Mutating a minibinder against sporulation protein YabP

The target is sporulation protein YabP from Halobacteroidaceae: MSKHQVRMDNRELLEIEGVIEVINFSDEQISLATELGPLLILGEDLNIQQLNLDNGELIVDGYINGLDYSQDDNGDGILSNLFK

The starting binder is: SREEAVALIQEALRARGFGMSDAQRRRLARQIVDQHGSPDEIARNAIRLARLGDEEAREFRRKIREALAND

Modelled complex:
């Protein structure tokens, strides 16, 4: 069973598990492949605070504007659940 | 040296073509070196991030081990 978890503090710190790969990274966007599909993180002044791809762990700091799972094959899924 | 390891990771990330500045690349490379305690962990994470092929990864791993042994 795949496991993917996202935890956010104050829209300034994002702790993510189940990360497979970092697809792209800039100060306004971080694009990830996760156990449950592609995830786009939108923000400002984004930085990777910790990275452990062996454990699938990523910690991002900055100002978080959005999390978007809908950009690829996934029209319904984790993103809709996170907002419920 | 740790600075040599940072430079090696920085070059691997540059070849990958992220939309990053040189400063951002160096910061991330530094984070990888500082976060992990062993040359193997450092190399493995950098290899996955930069998506190095098998041959490039083998050479990269060797270079990282040698760089960190010269501290």
């Amino acid at each position: 069973m795949s496991k993917h978890q996202v935890r956010m503090d104050n829209r300034e710190l994002l702790e993510i598990e189940g990360v497979i790969e970092v697809i792209n990274f800039s100060d306004e966007q971080i694009s990830l492949a996760t156990e449950l599909g592609p995830l786009l993180i939108l923000g400002e002044d984004l930085n990777i605070q910790q990275l452990n791809l062996d454990n699938g762990e990523l910690i991002v700091d900055g100002y978080i504007n959005g999390l978007d799972y809908s950009q690829d094959d996934n029209g319904d899924g984790i993103l809709s659940n996170l907002f419920k | 040296s740790r600075e040599e390891a940072v430079a090696l990771i920085q070059e691997a990330l540059r070849a990958r073509g992220f939309g990053m500045s040189d400063a951002q690349r160096r910061r991330l490379a530094r984070q990888i070196v500082d976060q992990h305690g062993s040359p193997d962990e450092i190399a493995r994470n950098a290899i996955r991030l930069a998506r190095l092929g098998d041959e490039e990864a083998r050479e990269f791993r060797r270079k990282i081990r040698e760089a960190l042994a010269n501290d």

All structures and binding outcomes here are computed predictions, not measurements.

Round 1. What does Q31V, in the binder's second helix, do?

Prediction: It is expected to help, and the variant becomes the current lead. Binder Gln31 rests against target Gln49, while valine touches both Gln49 and Gln50. A compact nonpolar group may suit the carbon portions of those side chains.

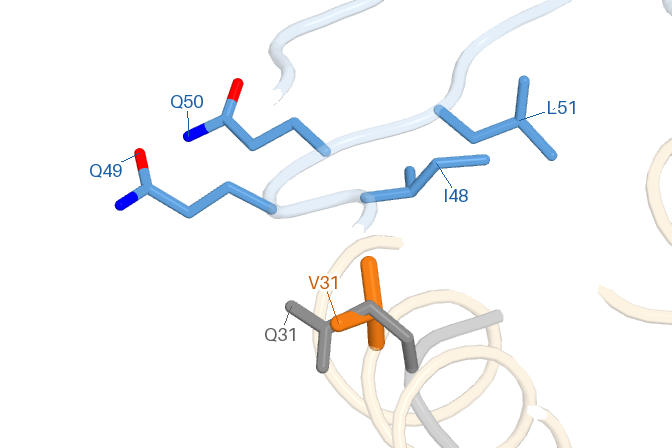
Q31V near target Gln49 and Gln50, with the old side chain gray, the new one orange and target residues blue. Only one of the repeated predictions is pictured each time, with dashes for its possible hydrogen bonds; the description keeps to bonds found in a majority of the models.

Round 2. How does L28K, in the same helix, fare?

Prediction: It is expected to hurt badly and is dropped. Binder Leu28 lies against target Ile48, whereas the lysine variant has no reliable placement. Burying a charge beside that hydrophobic residue is probably costly.

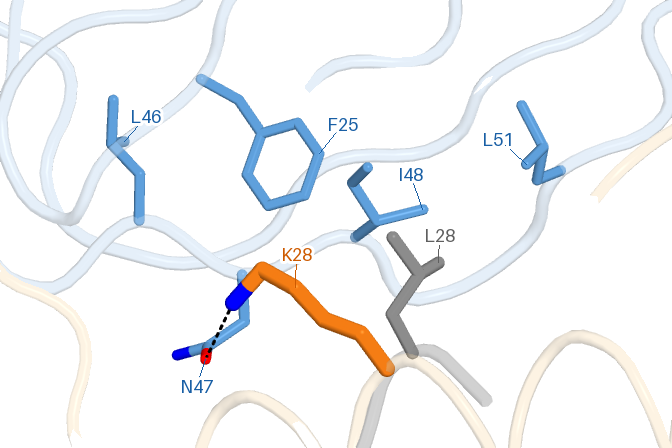
L28K beside target Phe25, Ile48 and Leu51.

Round 3. What about R16A/F18Y/L28F/R58E?

Prediction: The set is predicted to be deleterious and is discarded. Binder Ala16 loses arginine's hydrogen bond to the backbone of target Ile23, while binder Phe28 reaches target Phe25 as well as Ile48. The binder's Tyr18 still touches target Asn24, and position 58 has no lasting contact either way. The lost bond may outweigh the added packing, but no mutation is isolated.

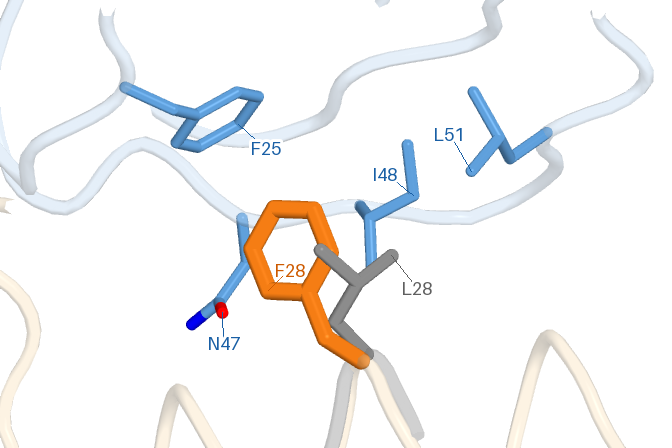
L28F among target Phe25, Ile48 and Leu51.

Round 4. What follows from Q24T/R27T/L28Y/Q35V, all in the second helix?

Prediction: These are expected to hurt severely, so the lead stands. No convincing complex emerges. In the lead, binder Arg27 forms a salt bridge with target Asp61, and binder Gln35 hydrogen-bonds to the backbone of target Leu51. Threonine lacks the charge for the former, and valine the polar group for the latter.

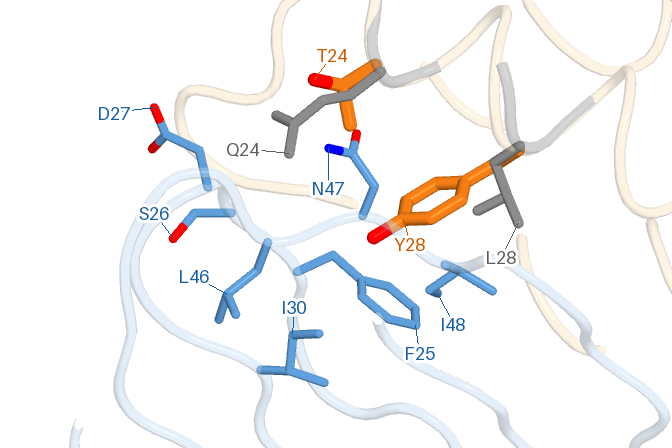
L28Y/Q24T overlaid on the earlier pose, near target Phe25, Asp27 and Ile48.

Round 5. How does A12L/F18I/L28F/R48L compare?

Prediction: The combination is predicted to be beneficial and becomes the current lead. Binder Phe28 spans target Phe25, Ile48 and Leu51, where leucine reached only Ile48. In the third helix, binder Leu48 gives up arginine's backbone hydrogen bonds but lies against target Leu53 and Asp54. The binder's Ile18 merely grazes the target, and its Leu12 makes no stable contact. Fuller hydrophobic packing is a plausible reason, although round 3 shows that Phe28 guarantees nothing.

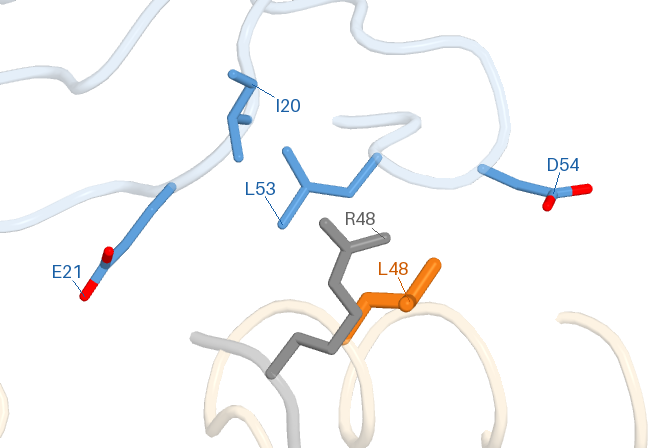
R48L near target Ile20, Leu53 and Asp54.

Round 6. What happens with F28Y/R44Y/L48F/R51L?

Prediction: A strongly deleterious effect is predicted, and the lead is unchanged. The variant cannot be placed with confidence. It removes the charges that pair binder Arg44 with target Asp54 and binder Arg51 with target Glu21, and it would bring a hydroxyl into the hydrophobic patch. Any of these could contribute.

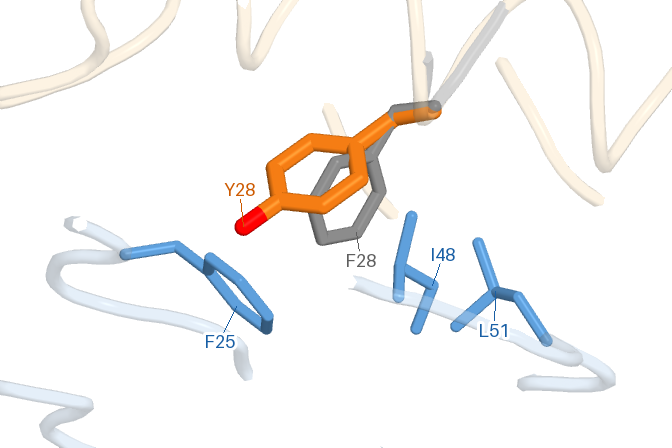
F28Y overlaid on the earlier pose, among target Phe25, Ile48 and Leu51.

Round 7. Does R27I/H36P/N45S/L48F help or hurt?

Prediction: It is expected to hurt greatly and is set aside. In the lead, binder His36 and Asn45 hydrogen-bond to the target backbone at Leu51 and Leu53. Proline cannot donate such a bond and serine may fall short, though there is no dependable model of the variant to confirm this.

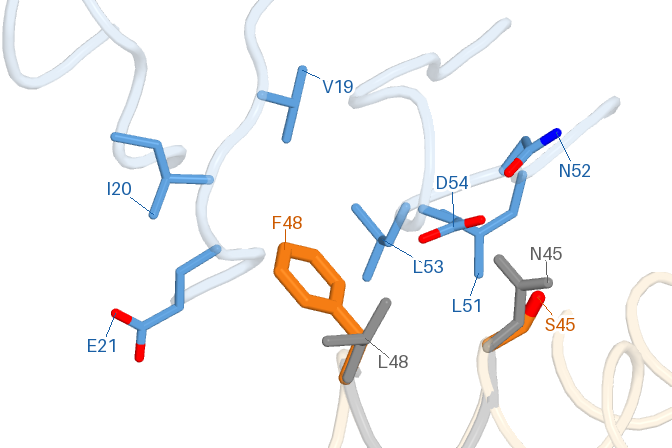
L48F/N45S overlaid on the earlier pose, near target Ile20, Leu53 and Asp54.

Round 8. What is the effect of I18W/S21W/F28I/V31I?

Prediction: It is predicted to be highly deleterious, so the lead stays. Binder Trp18 gains a bond to the backbone of target Val22, but binder Trp21 finds no steady partner. Binder Ile28 retains only target Leu51, and position 31 shifts to target Ile48. The binder's Gly19 and Met20 also lose their contacts with target Phe25, suggesting that uncovering this ring is expensive.

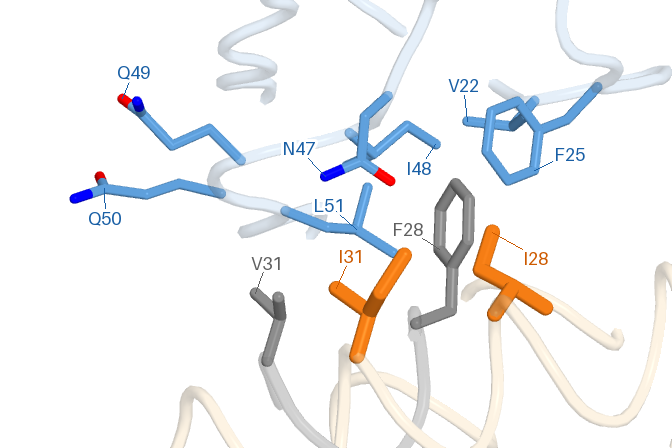
V31I/F28I near target Phe25, Ile48 and Leu51.

Round 9. How does R27Y/L48F/L49R/R51E do?

Prediction: This set is expected to hurt badly and is not kept. Its bound position is uncertain. Binder Leu49 normally covers target Val22 and Leu53, a likely poor home for arginine, while binder Glu51 would face the like charge of target Glu21.

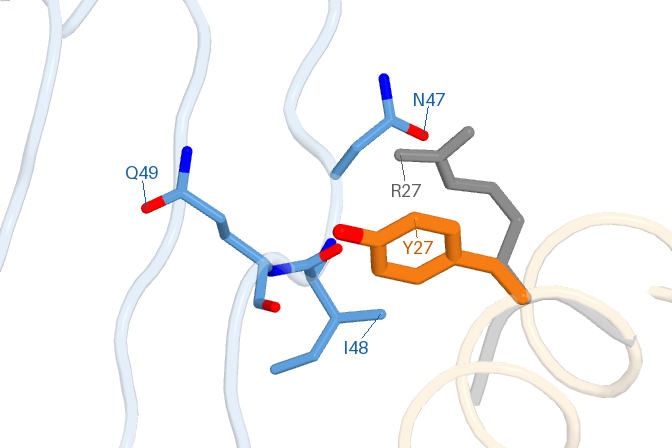
R27Y overlaid on the earlier pose, beside target Asn47, Ile48 and Gln49.

Round 10. What comes of Q10M/I18F/F28L/N45Q?

Prediction: The mutations are predicted to be deleterious together, and the lead holds. Binder Phe18 and Gln45 both gain contacts, while position 10 remains without any. However, binder Leu28 no longer reaches target Leu51, and hydrogen bonds to target Asp27 and Asn47 disappear. Those losses may outweigh the gains.

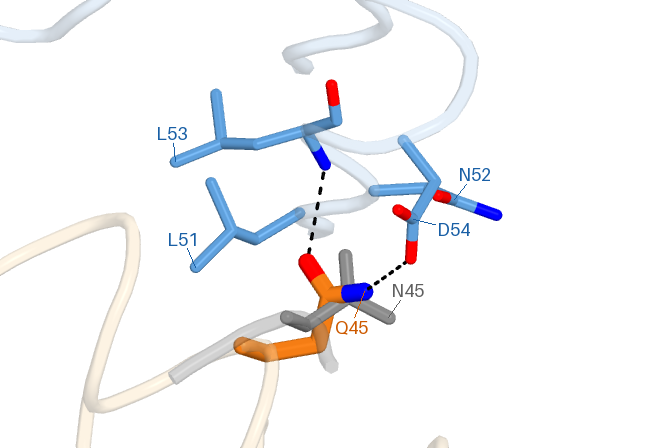
N45Q beside target Asn52, Leu53 and Asp54.

Round 11. What does M20E/I32V/L48N/R51M do?

Prediction: It is expected to hurt substantially and is rejected. In the binder's loop, Met20 lay against target Phe25, whereas glutamate sits by target Ser26 and near Glu28, which probably repels it. Binder Val32 loses touch with target Leu51, binder Asn48 keeps only target Leu53, and binder Met51 cannot form the salt bridge to target Glu21.

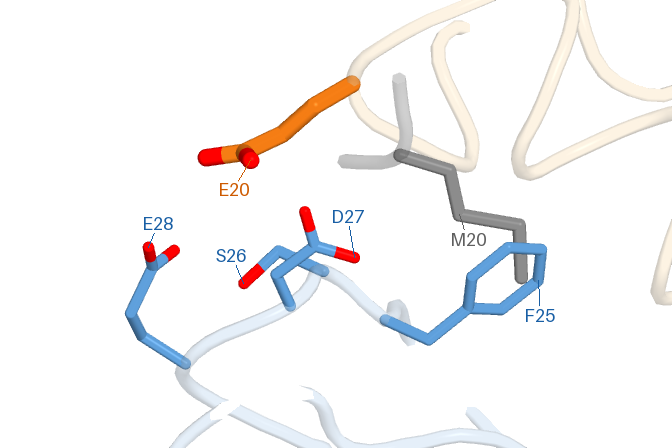
M20E near target Phe25, Ser26 and Glu28, with the old binder overlaid on the new pose.

Round 12. What about R27Q/Q35E/N45T/L48K?

Prediction: The result is predicted to be strongly deleterious, leaving the lead in place. Binder Arg27, Gln35 and Asn45 supply hydrogen bonds to target Asn47, Leu51 and Leu53, respectively. Their replacements are polar too, but differ in reach or charge. Without a trustworthy complex, the cause remains open.

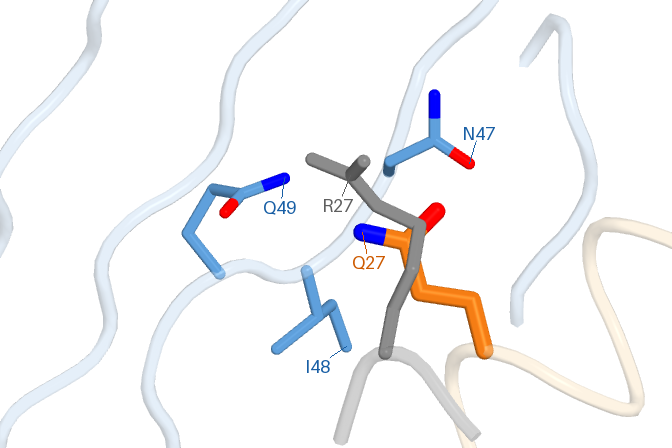
R27Q beside target Asn47, Ile48 and Gln49.

Round 13. How does R27E fare?

Prediction: The charge reversal is expected to hurt and is dropped. Binder Arg27 lies along target Asn47 and hydrogen-bonds to it, while glutamate touches target Ile48 instead. Binder Gln24 also loses its bond to the backbone of target Leu46. A long hydrogen-bond donor seems to suit position 27.

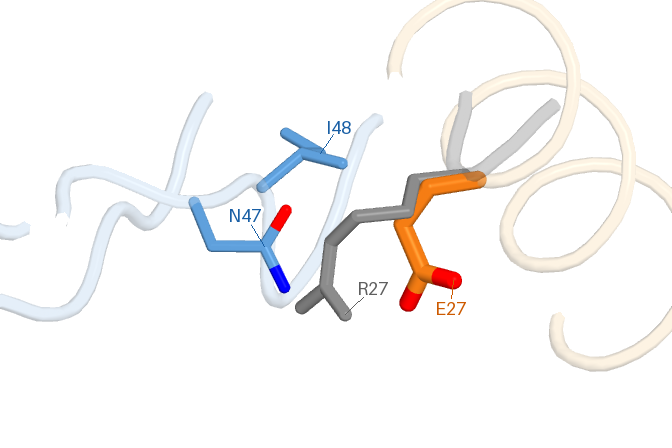
R27E next to target Asn47 and Ile48.

Round 14. What does N45Q do by itself?

Prediction: It is predicted to be highly deleterious, and the lead is retained. Binder Gln45 keeps asparagine's bond to the backbone of target Leu53 and adds bonds to target Asn52 and Asp54, so local contacts do not explain the result. Elsewhere, binder Gly19 loses its backbone pairing with target Phe25, perhaps because the longer side chain shifts the binder.

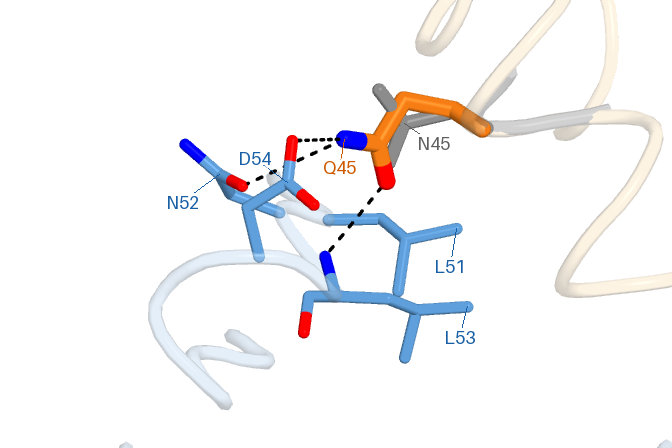
N45Q near target Asn52, Leu53 and Asp54, with the old binder overlaid on the new pose.

Round 15. Does G19V/S21T/F28D/L48F help or hurt?

Prediction: It is expected to hurt severely and is discarded. No clear binding arrangement is found. Binder Gly19 pairs its backbone with target Ile23 and Phe25, a geometry that valine may disturb, and binder Asp28 would put a charge in the hydrophobic patch.

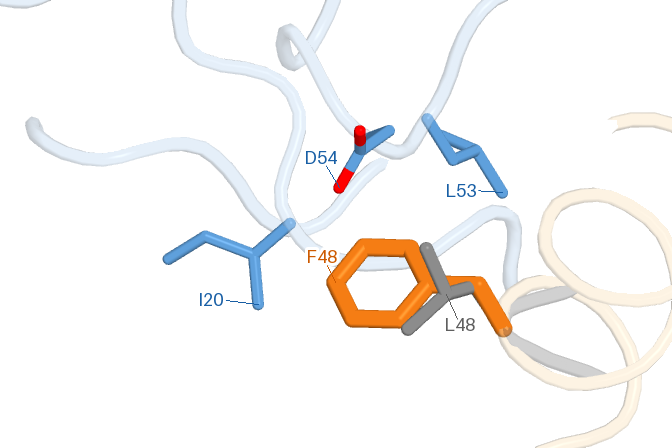
L48F overlaid on the earlier pose, near target Ile20, Leu53 and Asp54.

Round 16. What happens with R27Y/L48R/L49N/R51H?

Prediction: These are predicted to be strongly deleterious, so the lead carries on. Polar residues replace the binder leucines that cover target Leu53, and histidine is unlikely to preserve the salt bridge to target Glu21. These explanations are tentative because the variant has no reliable placement.

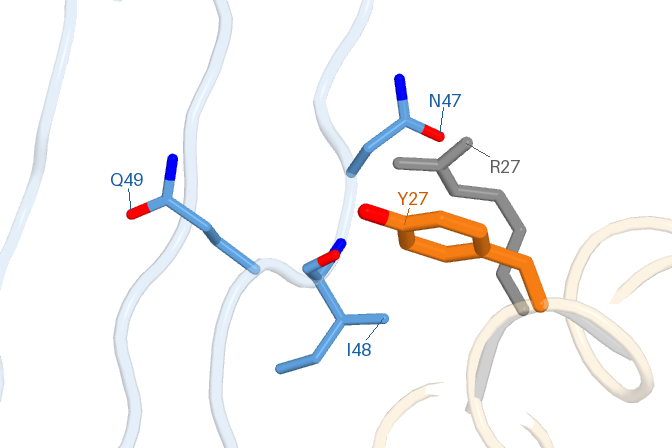
R27Y overlaid on the earlier pose, near target Asn47, Ile48 and Gln49.

Round 17. How does E11R/Q24V/N45Q/R58E compare?

Prediction: The set is expected to help and becomes the current lead. Binder Val24 stays against target Phe25 but sheds glutamine's hydrogen bonds to target Asp27 and Leu46. Binder Gln45 again adds bonds to target Asn52 and Asp54, this time with the backbone pairing of binder Gly19 intact. Positions 11 and 58 make no lasting target contact. Since N45Q alone is expected to hurt badly, its effect appears to depend on the accompanying mutations.

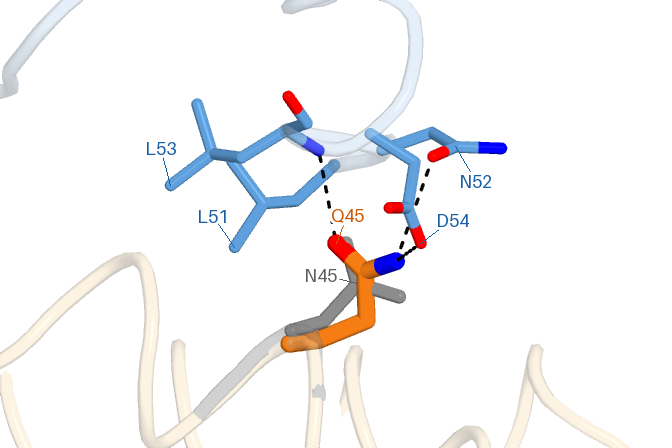
N45Q alongside target Asn52, Leu53 and Asp54.

The best design comes from round 17 and is predicted to bind far better than the start. It carries E11R/A12L/F18I/Q24V/L28F/Q31V/N45Q/R48L/R58E.

Its sequence is: SREEAVALIQRLLRARGIGMSDAVRRRFARVIVDQHGSPDEIARQAILLARLGDEEAEEFRRKIREALAND

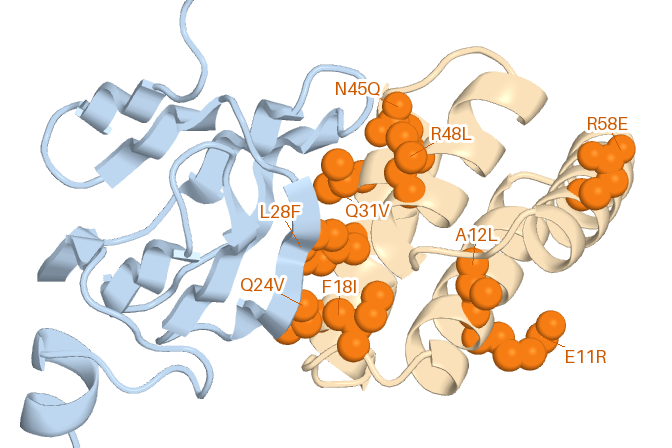
The final complex, with the target pale blue, the binder pale orange and side chains that differ from the start as orange spheres.

What does this target want from a binder? The predictions favor nonpolar cover for its hydrophobic residues: binder Phe28 across target Phe25, Ile48 and Leu51, supported by binder Met20, Val24 and Ile32, with binder Leu48 and Leu49 over target Leu53. Valine at binder position 31 is the only mutation predicted to help in isolation.

Around this core, they favor binder Gly19 for backbone pairing, hydrogen-bonding side chains at binder positions 27, 35, 36 and 45, and binder Arg44 and Arg51 opposite target Asp54 and Glu21. Much of that evidence comes from grouped mutations. The predictions argue against charges at binder positions 20, 28 and 49, glutamate at 27, removal of the salt bridges, and extra contacts gained at the expense of those with target Phe25.